The starting design is an antibody Fv that sits against a ParB/Sulfiredoxin domain-containing protein from Candidatus Shapirobacteria, touching it with both chains. All structures and binding outcomes here are computed predictions, and none comes from an experiment.

Target: MTERMVKLDKNVIFPTGYPRKESSINVGRVTRLEDLSLWDIMVDDIDGLLFVFEGNHRVGRALELAEGQEIPLDVERVSFQRKAEILAFQDKMANNGIRNYPDFIQRMQQLRKEK

Starting design: VH: QVQLVQSGAEVKKPGSSVKVSCKASGYTFTDHSINWVRQAPGQGLEWMGRIIIVSGAADYNGKFKGRVTITADKSTSTAYMELSSLRSEDTAVYYCARPKGRISGFAYWGQGTLVTVSS VL: DIVMTQTPLSLPVTPGEPASISCRSSKSLDEYTDHIFLYWYLQKPGQSPQLLIYQVSNRFSGVPDRFSGSGSGTDFTLKISRVEAEDVGVYYCAQKLLSRVTFGGGTKVEIK

Modelled complex:
Amino acid sequence: MTERMVKLDKNVIFPTGYPRKESSINVGRVTRLEDLSLWDIMVDDIDGLLFVFEGNHRVGRALELAEGQEIPLDVERVSFQRKAEILAFQDKMANNGIRNYPDFIQRMQQLRKEK
Amino acid sequence: QVQLVQSGAEVKKPGSSVKVSCKASGYTFTDHSINWVRQAPGQGLEWMGRIIIVSGAADYNGKFKGRVTITADKSTSTAYMELSSLRSEDTAVYYCARPKGRISGFAYWGQGTLVTVSS
Amino acid sequence: DIVMTQTPLSLPVTPGEPASISCRSSKSLDEYTDHIFLYWYLQKPGQSPQLLIYQVSNRFSGVPDRFSGSGSGTDFTLKISRVEAEDVGVYYCAQKLLSRVTFGGGTKVEIK
Repeated sequence: MTERMVKLDKNVIFPTGYPRKESSINVGRVTRLEDLSLWDIMVDDIDGLLFVFEGNHRVGRALELAEGQEIPLDVERVSFQRKAEILAFQDKMANNGIRNYPDFIQRMQQLRKEK
Repeated sequence: QVQLVQSGAEVKKPGSSVKVSCKASGYTFTDHSINWVRQAPGQGLEWMGRIIIVSGAADYNGKFKGRVTITADKSTSTAYMELSSLRSEDTAVYYCARPKGRISGFAYWGQGTLVTVSS
Repeated sequence: DIVMTQTPLSLPVTPGEPASISCRSSKSLDEYTDHIFLYWYLQKPGQSPQLLIYQVSNRFSGVPDRFSGSGSGTDFTLKISRVEAEDVGVYYCAQKLLSRVTFGGGTKVEIK
């Protein structure tokens, strides 16, 4: 596992979970990247694409606030088994409308507005 | 095998500073954070802060507010914790620790460094 | 900061009997995170702390299966199914929400 400074790029970084309402609200209160806690964001590297293991909502918020800026990520190379698990879960997420961070962010925004 | 070896015990006067070293071996030093935890005599564990070695970024427990500085020297694989404006209540054993992986807690601990602050 | 409250503070046990230690956080440990970073450590007399349990319920390498962790939300428990003499020491729970680490106050387990 290696910590690296990585450019926020919605074509490179992918979520691995569904947006949750309370988490979406909580990160939404942060309006500047420098006020967002970026510690311990963990990703799996699959052929140069980064799949979020921990910090799905914080990465989504960071992309909303400041795409193109660099953030620290804990990067892990994945085993063959872990790669297969990520790709299978990505298929499930896509079938439920979450293919990428733009979809994740849109759902976070919807959740923040629900009464 | 991962080892964290700390500098020896120190006796300090109030108002001075102490700098404890933690030499790491058995792994790639830049791959893992180094955390500092202290324990006053007869008391519990207290996290002081950590350093992300690759970036040099440090995060501190606000209780220590400006008195603690955590640094690292990549060339010697050594982390340092410096505590300034020492008080008698800073008498404690100071540990360095690191995680094994991203979901583990502190799997590896130094042997501890006793710092005694007395007049 | 998130306060971790352990009970009991002292736990005298008879060898071979079960023990249970409670840890309560002042805030839910999944507010921003996808995982619950809740840990248990043992500090045997005269030693550095050692990791027992990570992520609520996973035993660290070499930890006997008589140790088990459970819980969710704000309430977490460490159980020892049959206490042995080498289990004496002080047990600490700890959390890491957004890199801020706090420990519980400790539970001293001793043989009566």

Numbering is sequential along each chain, and binder residues are always marked heavy or light. Heavy CDR2 gathers around target W39, while heavy R50 and light K96 form salt bridges with target D40. Heavy R102, in CDR3, reaches target D44 and E76. Light CDR1 lies along target F53 to N56 and extends to target R20.

The first candidate is light Y32N+D34V+S99R. Light Y32 grazes target R20, S23 and N26, light D34 hydrogen-bonds with target E54, G55 and N56, and light S99 meets target W39 and D40. The variant's predicted grip loosens sharply, and no reliable pose emerges. Valine cannot make aspartate's side-chain hydrogen bonds, a plausible cause, though the other edits may contribute.

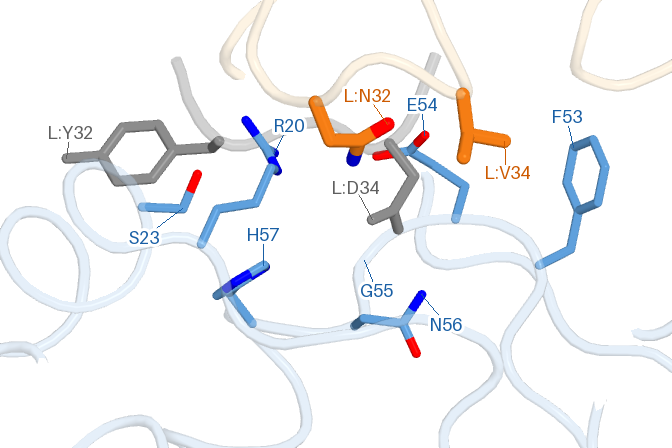
Light D34V+Y32N laid onto the earlier pose near target R20, S23 and F53 to H57, with old side chains gray, new ones orange and target residues blue. Dashes in these pictures mark polar contacts in a single prediction; a bond that most other predictions lack is treated as absent in the text.

Next comes heavy S55T + light D30N, at residues that only brush target E3 and R20, respectively. Set against the best design so far, this is predicted to be a roughly equivalent binder. Heavy T55 still skims target E3, and light N30 gains a backbone hydrogen bond to target R20. These edge positions seem to tolerate mild changes, but neither edit is kept.

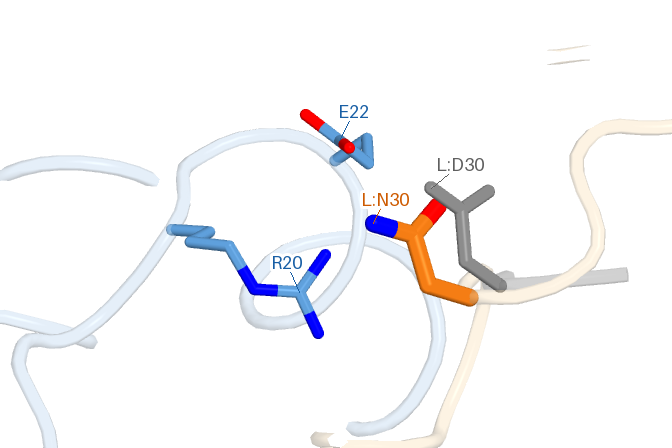
Light D30N beside target R20 and E22.

Heavy D59N + light D34G changes a residue resting on target W39 and the aspartate bonded to target E54 through N56. Predicted affinity falls steeply relative to the best design so far. The complex is too uncertain to read, but glycine probably costs both side-chain bonding and loop rigidity.

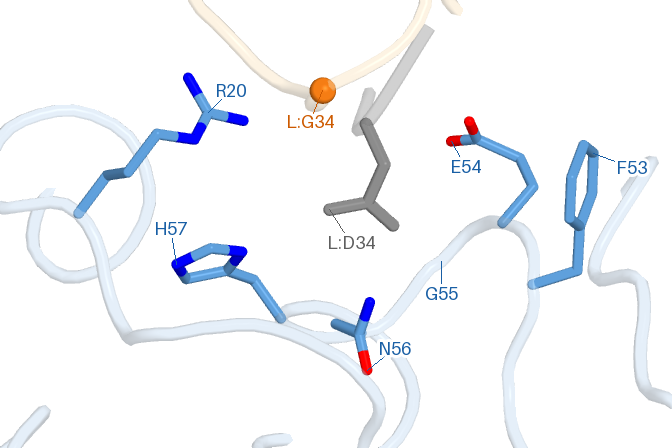
Light D34G laid onto the earlier pose, with target R20 and F53 to H57.

In heavy D31Y+R102F + light Y32V, heavy D31 starts out grazing target M1 and T2, and light Y32 is similarly peripheral. Heavy R102 has its salt bridges and lies against target M1, M42 and F53. The edits render the binder far less potent in the prediction, with no dependable placement. Losing the positive charge facing target D44 and E76 is a likely factor.

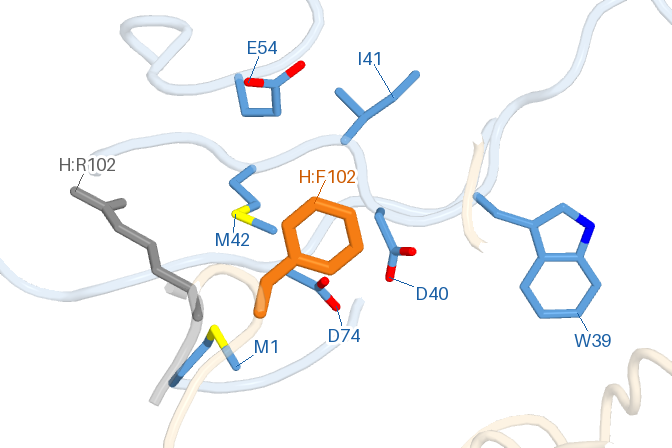
Heavy R102F laid onto the earlier pose near target M1, M42 and D74.

Heavy S55N+R102F + light D34S alters the serine near target E3, the arginine bridging target D44 and E76, and the aspartate at target N56. The combination greatly reduces modelled affinity and leaves the pose unresolved. Two well-connected polar residues change together, so either could be responsible.

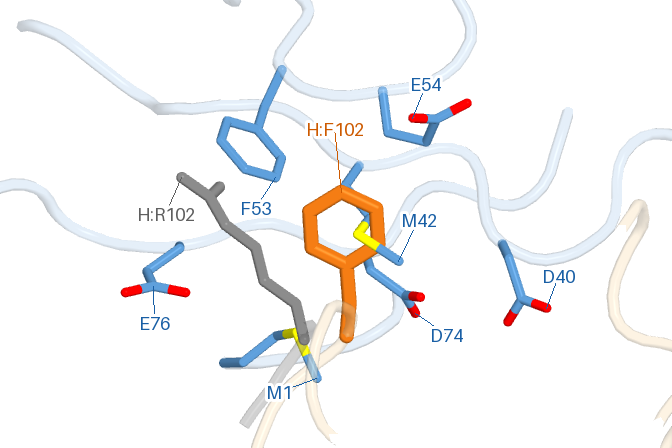
Heavy R102F laid onto the earlier pose near target M42, F53 and E76.

Heavy A58T+R102Q + light D30L replaces the same arginine, along with heavy A58 at the edge of target W39 and light D30 at the edge of target R20. The computed grip loosens, and the new contacts cannot be trusted. Glutamine is polar but neutral, which again suggests that the acidic patch prefers a positive charge.

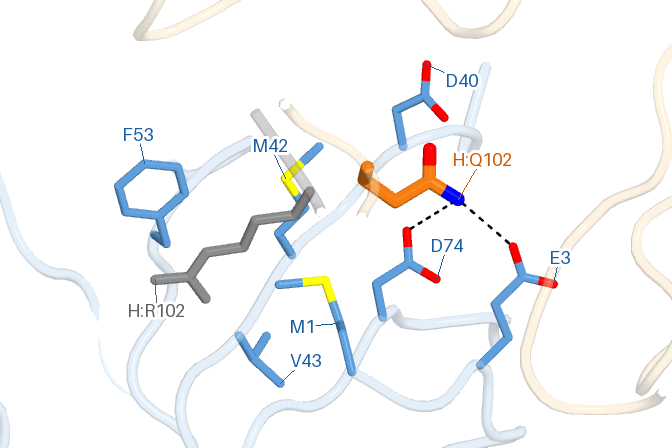
Heavy R102Q among target M1, M42, F53 and D74.

The next candidate is heavy D31S + light D34K+H35M. Heavy D31 skims the target's N terminus, light D34 bonds with target E54 through N56, and light H35 leans on target F53 while hydrogen-bonding to target E54. Compared with the best design so far, it is a weaker predicted binder, without a settled pose. Lysine and methionine probably cannot reproduce the loop's hydrogen bonds.

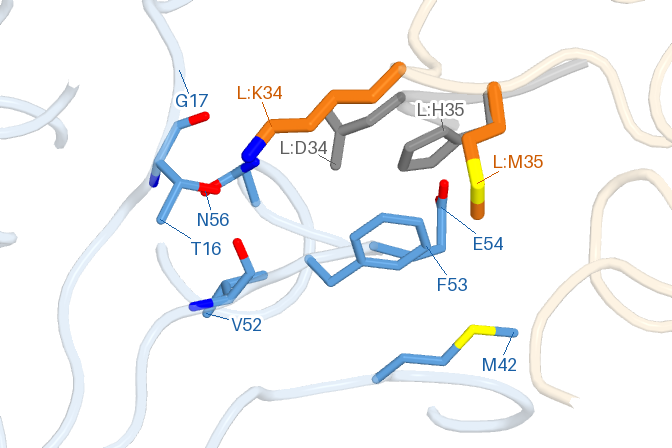
Light D34K+H35M laid onto the earlier pose near target F53, E54 and N56.

Heavy I52Y+S55R + light H35M changes that histidine, the isoleucine against target E3 and W39, and the serine near target E3. Expected affinity drops a long way, and no clear binding mode remains. Larger side chains may crowd heavy CDR2, or the histidine's bond to target E54 may be missed.

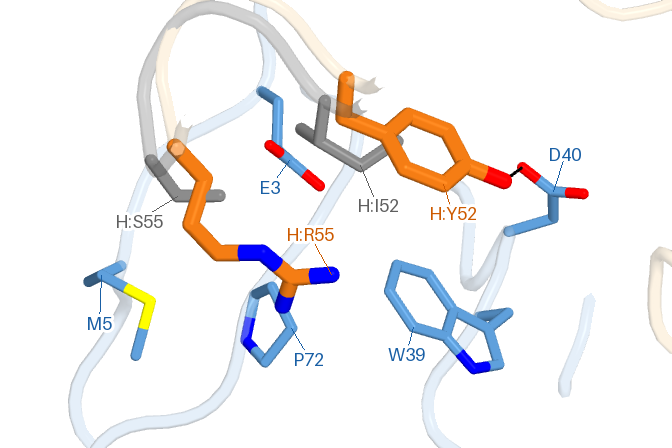
Heavy S55R+I52Y near target E3, M5, W39 and P72.

In heavy I52S+A57K + light T33D, the old isoleucine contacts target E3 and W39, the alanine brushes target W39, and the threonine's backbone bonds to target R20. These edits make the binder more potent in the prediction, and all are carried forward.

Heavy S52 now hydrogen-bonds to target E3 and still touches target W39. Heavy S33 and the backbone of heavy D31 also bond to target E3, and the backbone of light E31 to target R20. Heavy K57 stays marginal. Light D33 keeps its backbone bond but sits near the like-charged target E54, against which light H35 no longer packs. A small hydroxyl side chain plausibly suits target E3 better than isoleucine, although that edit is not tested alone.

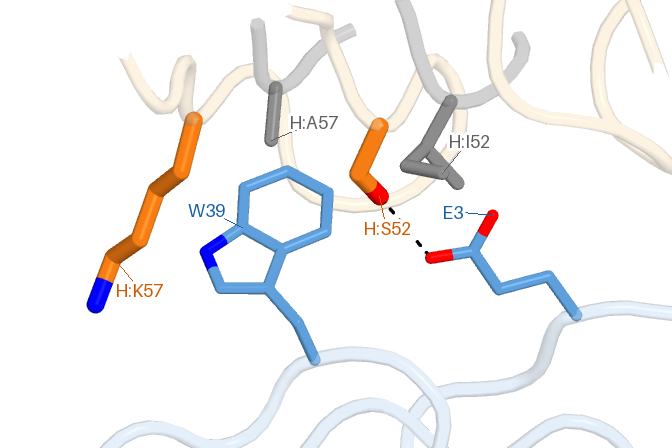
Heavy I52S+A57K with target E3 and W39.

Heavy K100E + light E31D changes a CDR3 lysine with no persistent target contact and a CDR1 glutamate whose backbone bonds to target R20 and S23. The pair enhances predicted affinity and is kept. Neither new residue holds a stable contact, heavy S33 loses its bond to target E3, and heavy CDR3 loses some packing against target M42 and F53. The contacts do not explain this gain.

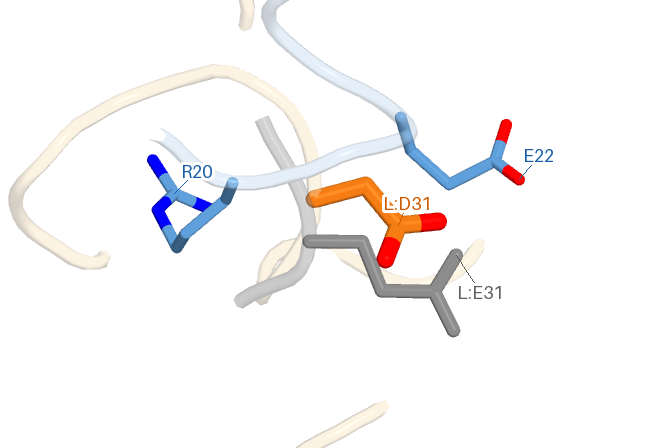
Light E31D near target R20 and E22.

Next is heavy D59G+G101Y + light F37D. Heavy D59 rests on and hydrogen-bonds to target W39, heavy G101 grazes target M1 and M42, and light F37 lies against target M42 and E54. The modelled grip slackens greatly. Heavy G59 loses contact, and light D37 puts a negative charge beside target E54. Heavy Y101 presses on target E76, while heavy R102 loses its salt bridge there. Lost packing, repulsion and a displaced arginine could all contribute.

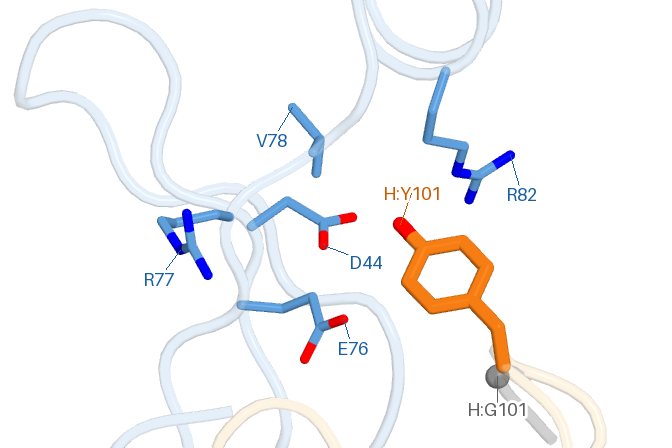
Heavy G101Y near target D44, E76 and R82, with the old binder laid onto the new pose.

Heavy R50S+G101P + light L98I replaces the arginine on target W39 and D40, the same glycine, and a leucine now just brushing target N26 and S37. Against the best design so far, this is predicted to be a much weaker binder. Heavy S50 still touches target W39, but the salt bridge is gone. Heavy P101 meets target M1, light I98 meets target S37, and light CDR1 reshuffles its contacts. The missing charge is a likely cause, though proline may also distort heavy CDR3.

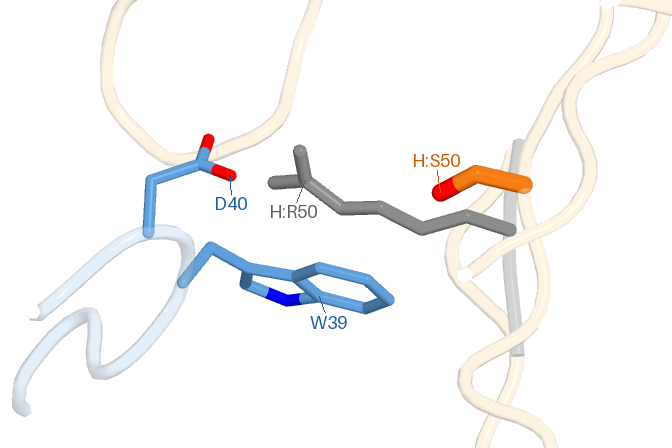
Heavy R50S with target W39 and D40.

In heavy S55T + light F37Y+F60Y, the serine by now rests on target M5, light F37 contacts target M42 and E54, and light F60 has no lasting contact. Computed affinity rises, and all three edits are kept. Heavy T55 packs against target P72, light Y37 hydrogen-bonds to target E54, and light Y60 remains uninvolved. Tyrosine keeps the ring and adds a donor for the carboxylate, which may explain the gain, though the edits are not separated.

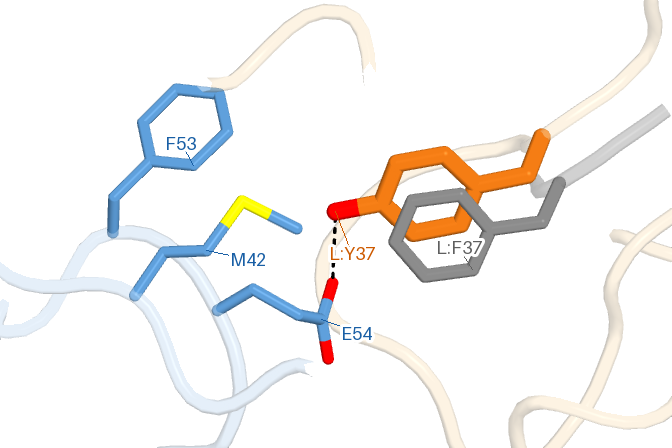
Light F37Y with target M42, F53 and E54.

Heavy D31L+R50P+T55D changes the aspartate on target T2 and E3, the arginine on target W39 and D40, and the threonine on target P72. It leaves the binder with far lower predicted potency. Heavy L31 touches target T2 but lacks the backbone bond to target E3, heavy P50 touches target W39 without a salt bridge, and heavy D55 only skims target M5 and P72. As with heavy R50S, losing the charge at target D40 is one plausible cause.

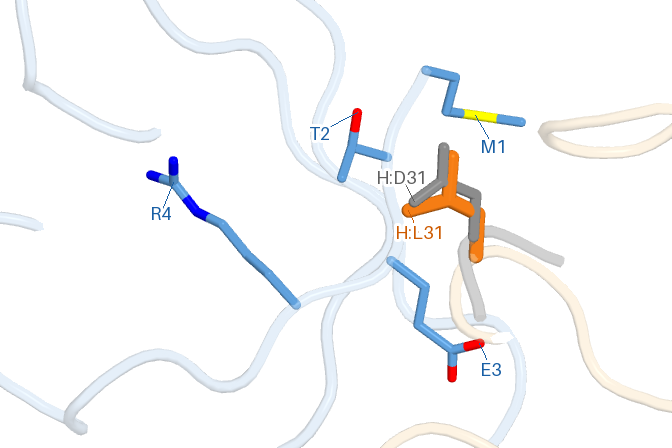
Heavy D31L beside target M1, T2, E3 and R4.

The best design overall carries heavy I52S+S55T+A57K+K100E and light E31D+T33D+F37Y+F60Y, and is predicted to bind far better than the start.

Final design: VH: QVQLVQSGAEVKKPGSSVKVSCKASGYTFTDHSINWVRQAPGQGLEWMGRISIVTGKADYNGKFKGRVTITADKSTSTAYMELSSLRSEDTAVYYCARPEGRISGFAYWGQGTLVTVSS VL: DIVMTQTPLSLPVTPGEPASISCRSSKSLDDYDDHIYLYWYLQKPGQSPQLLIYQVSNRYSGVPDRFSGSGSGTDFTLKISRVEAEDVGVYYCAQKLLSRVTFGGGTKVEIK

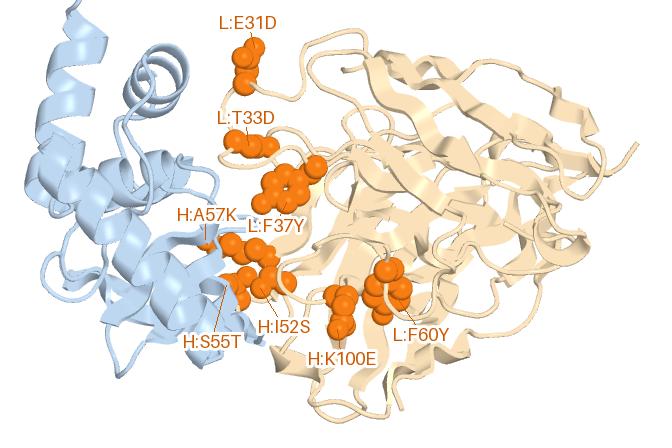
The whole final complex, with the target pale blue, the binder pale orange and side chains that differ from the start as orange spheres.

The predictions favor meeting this target's acidic residues with positive charges and hydrogen-bond donors. That means heavy R50 and light K96 at target D40, heavy R102 at target D44 and E76, a small hydroxyl side chain at heavy 52 for target E3, and tyrosine at light 37 for target E54. They also favor keeping the packing around target W39, and keeping light D34 and H35 along target F53 to N56, where the aspartate's hydrogen bonds appear to outweigh a nearby like charge.

The changes to avoid, all judged from combined edits, are removing either arginine, replacing light D34 or H35, adding bulk at heavy 52 or 101, and putting an acid at light 37.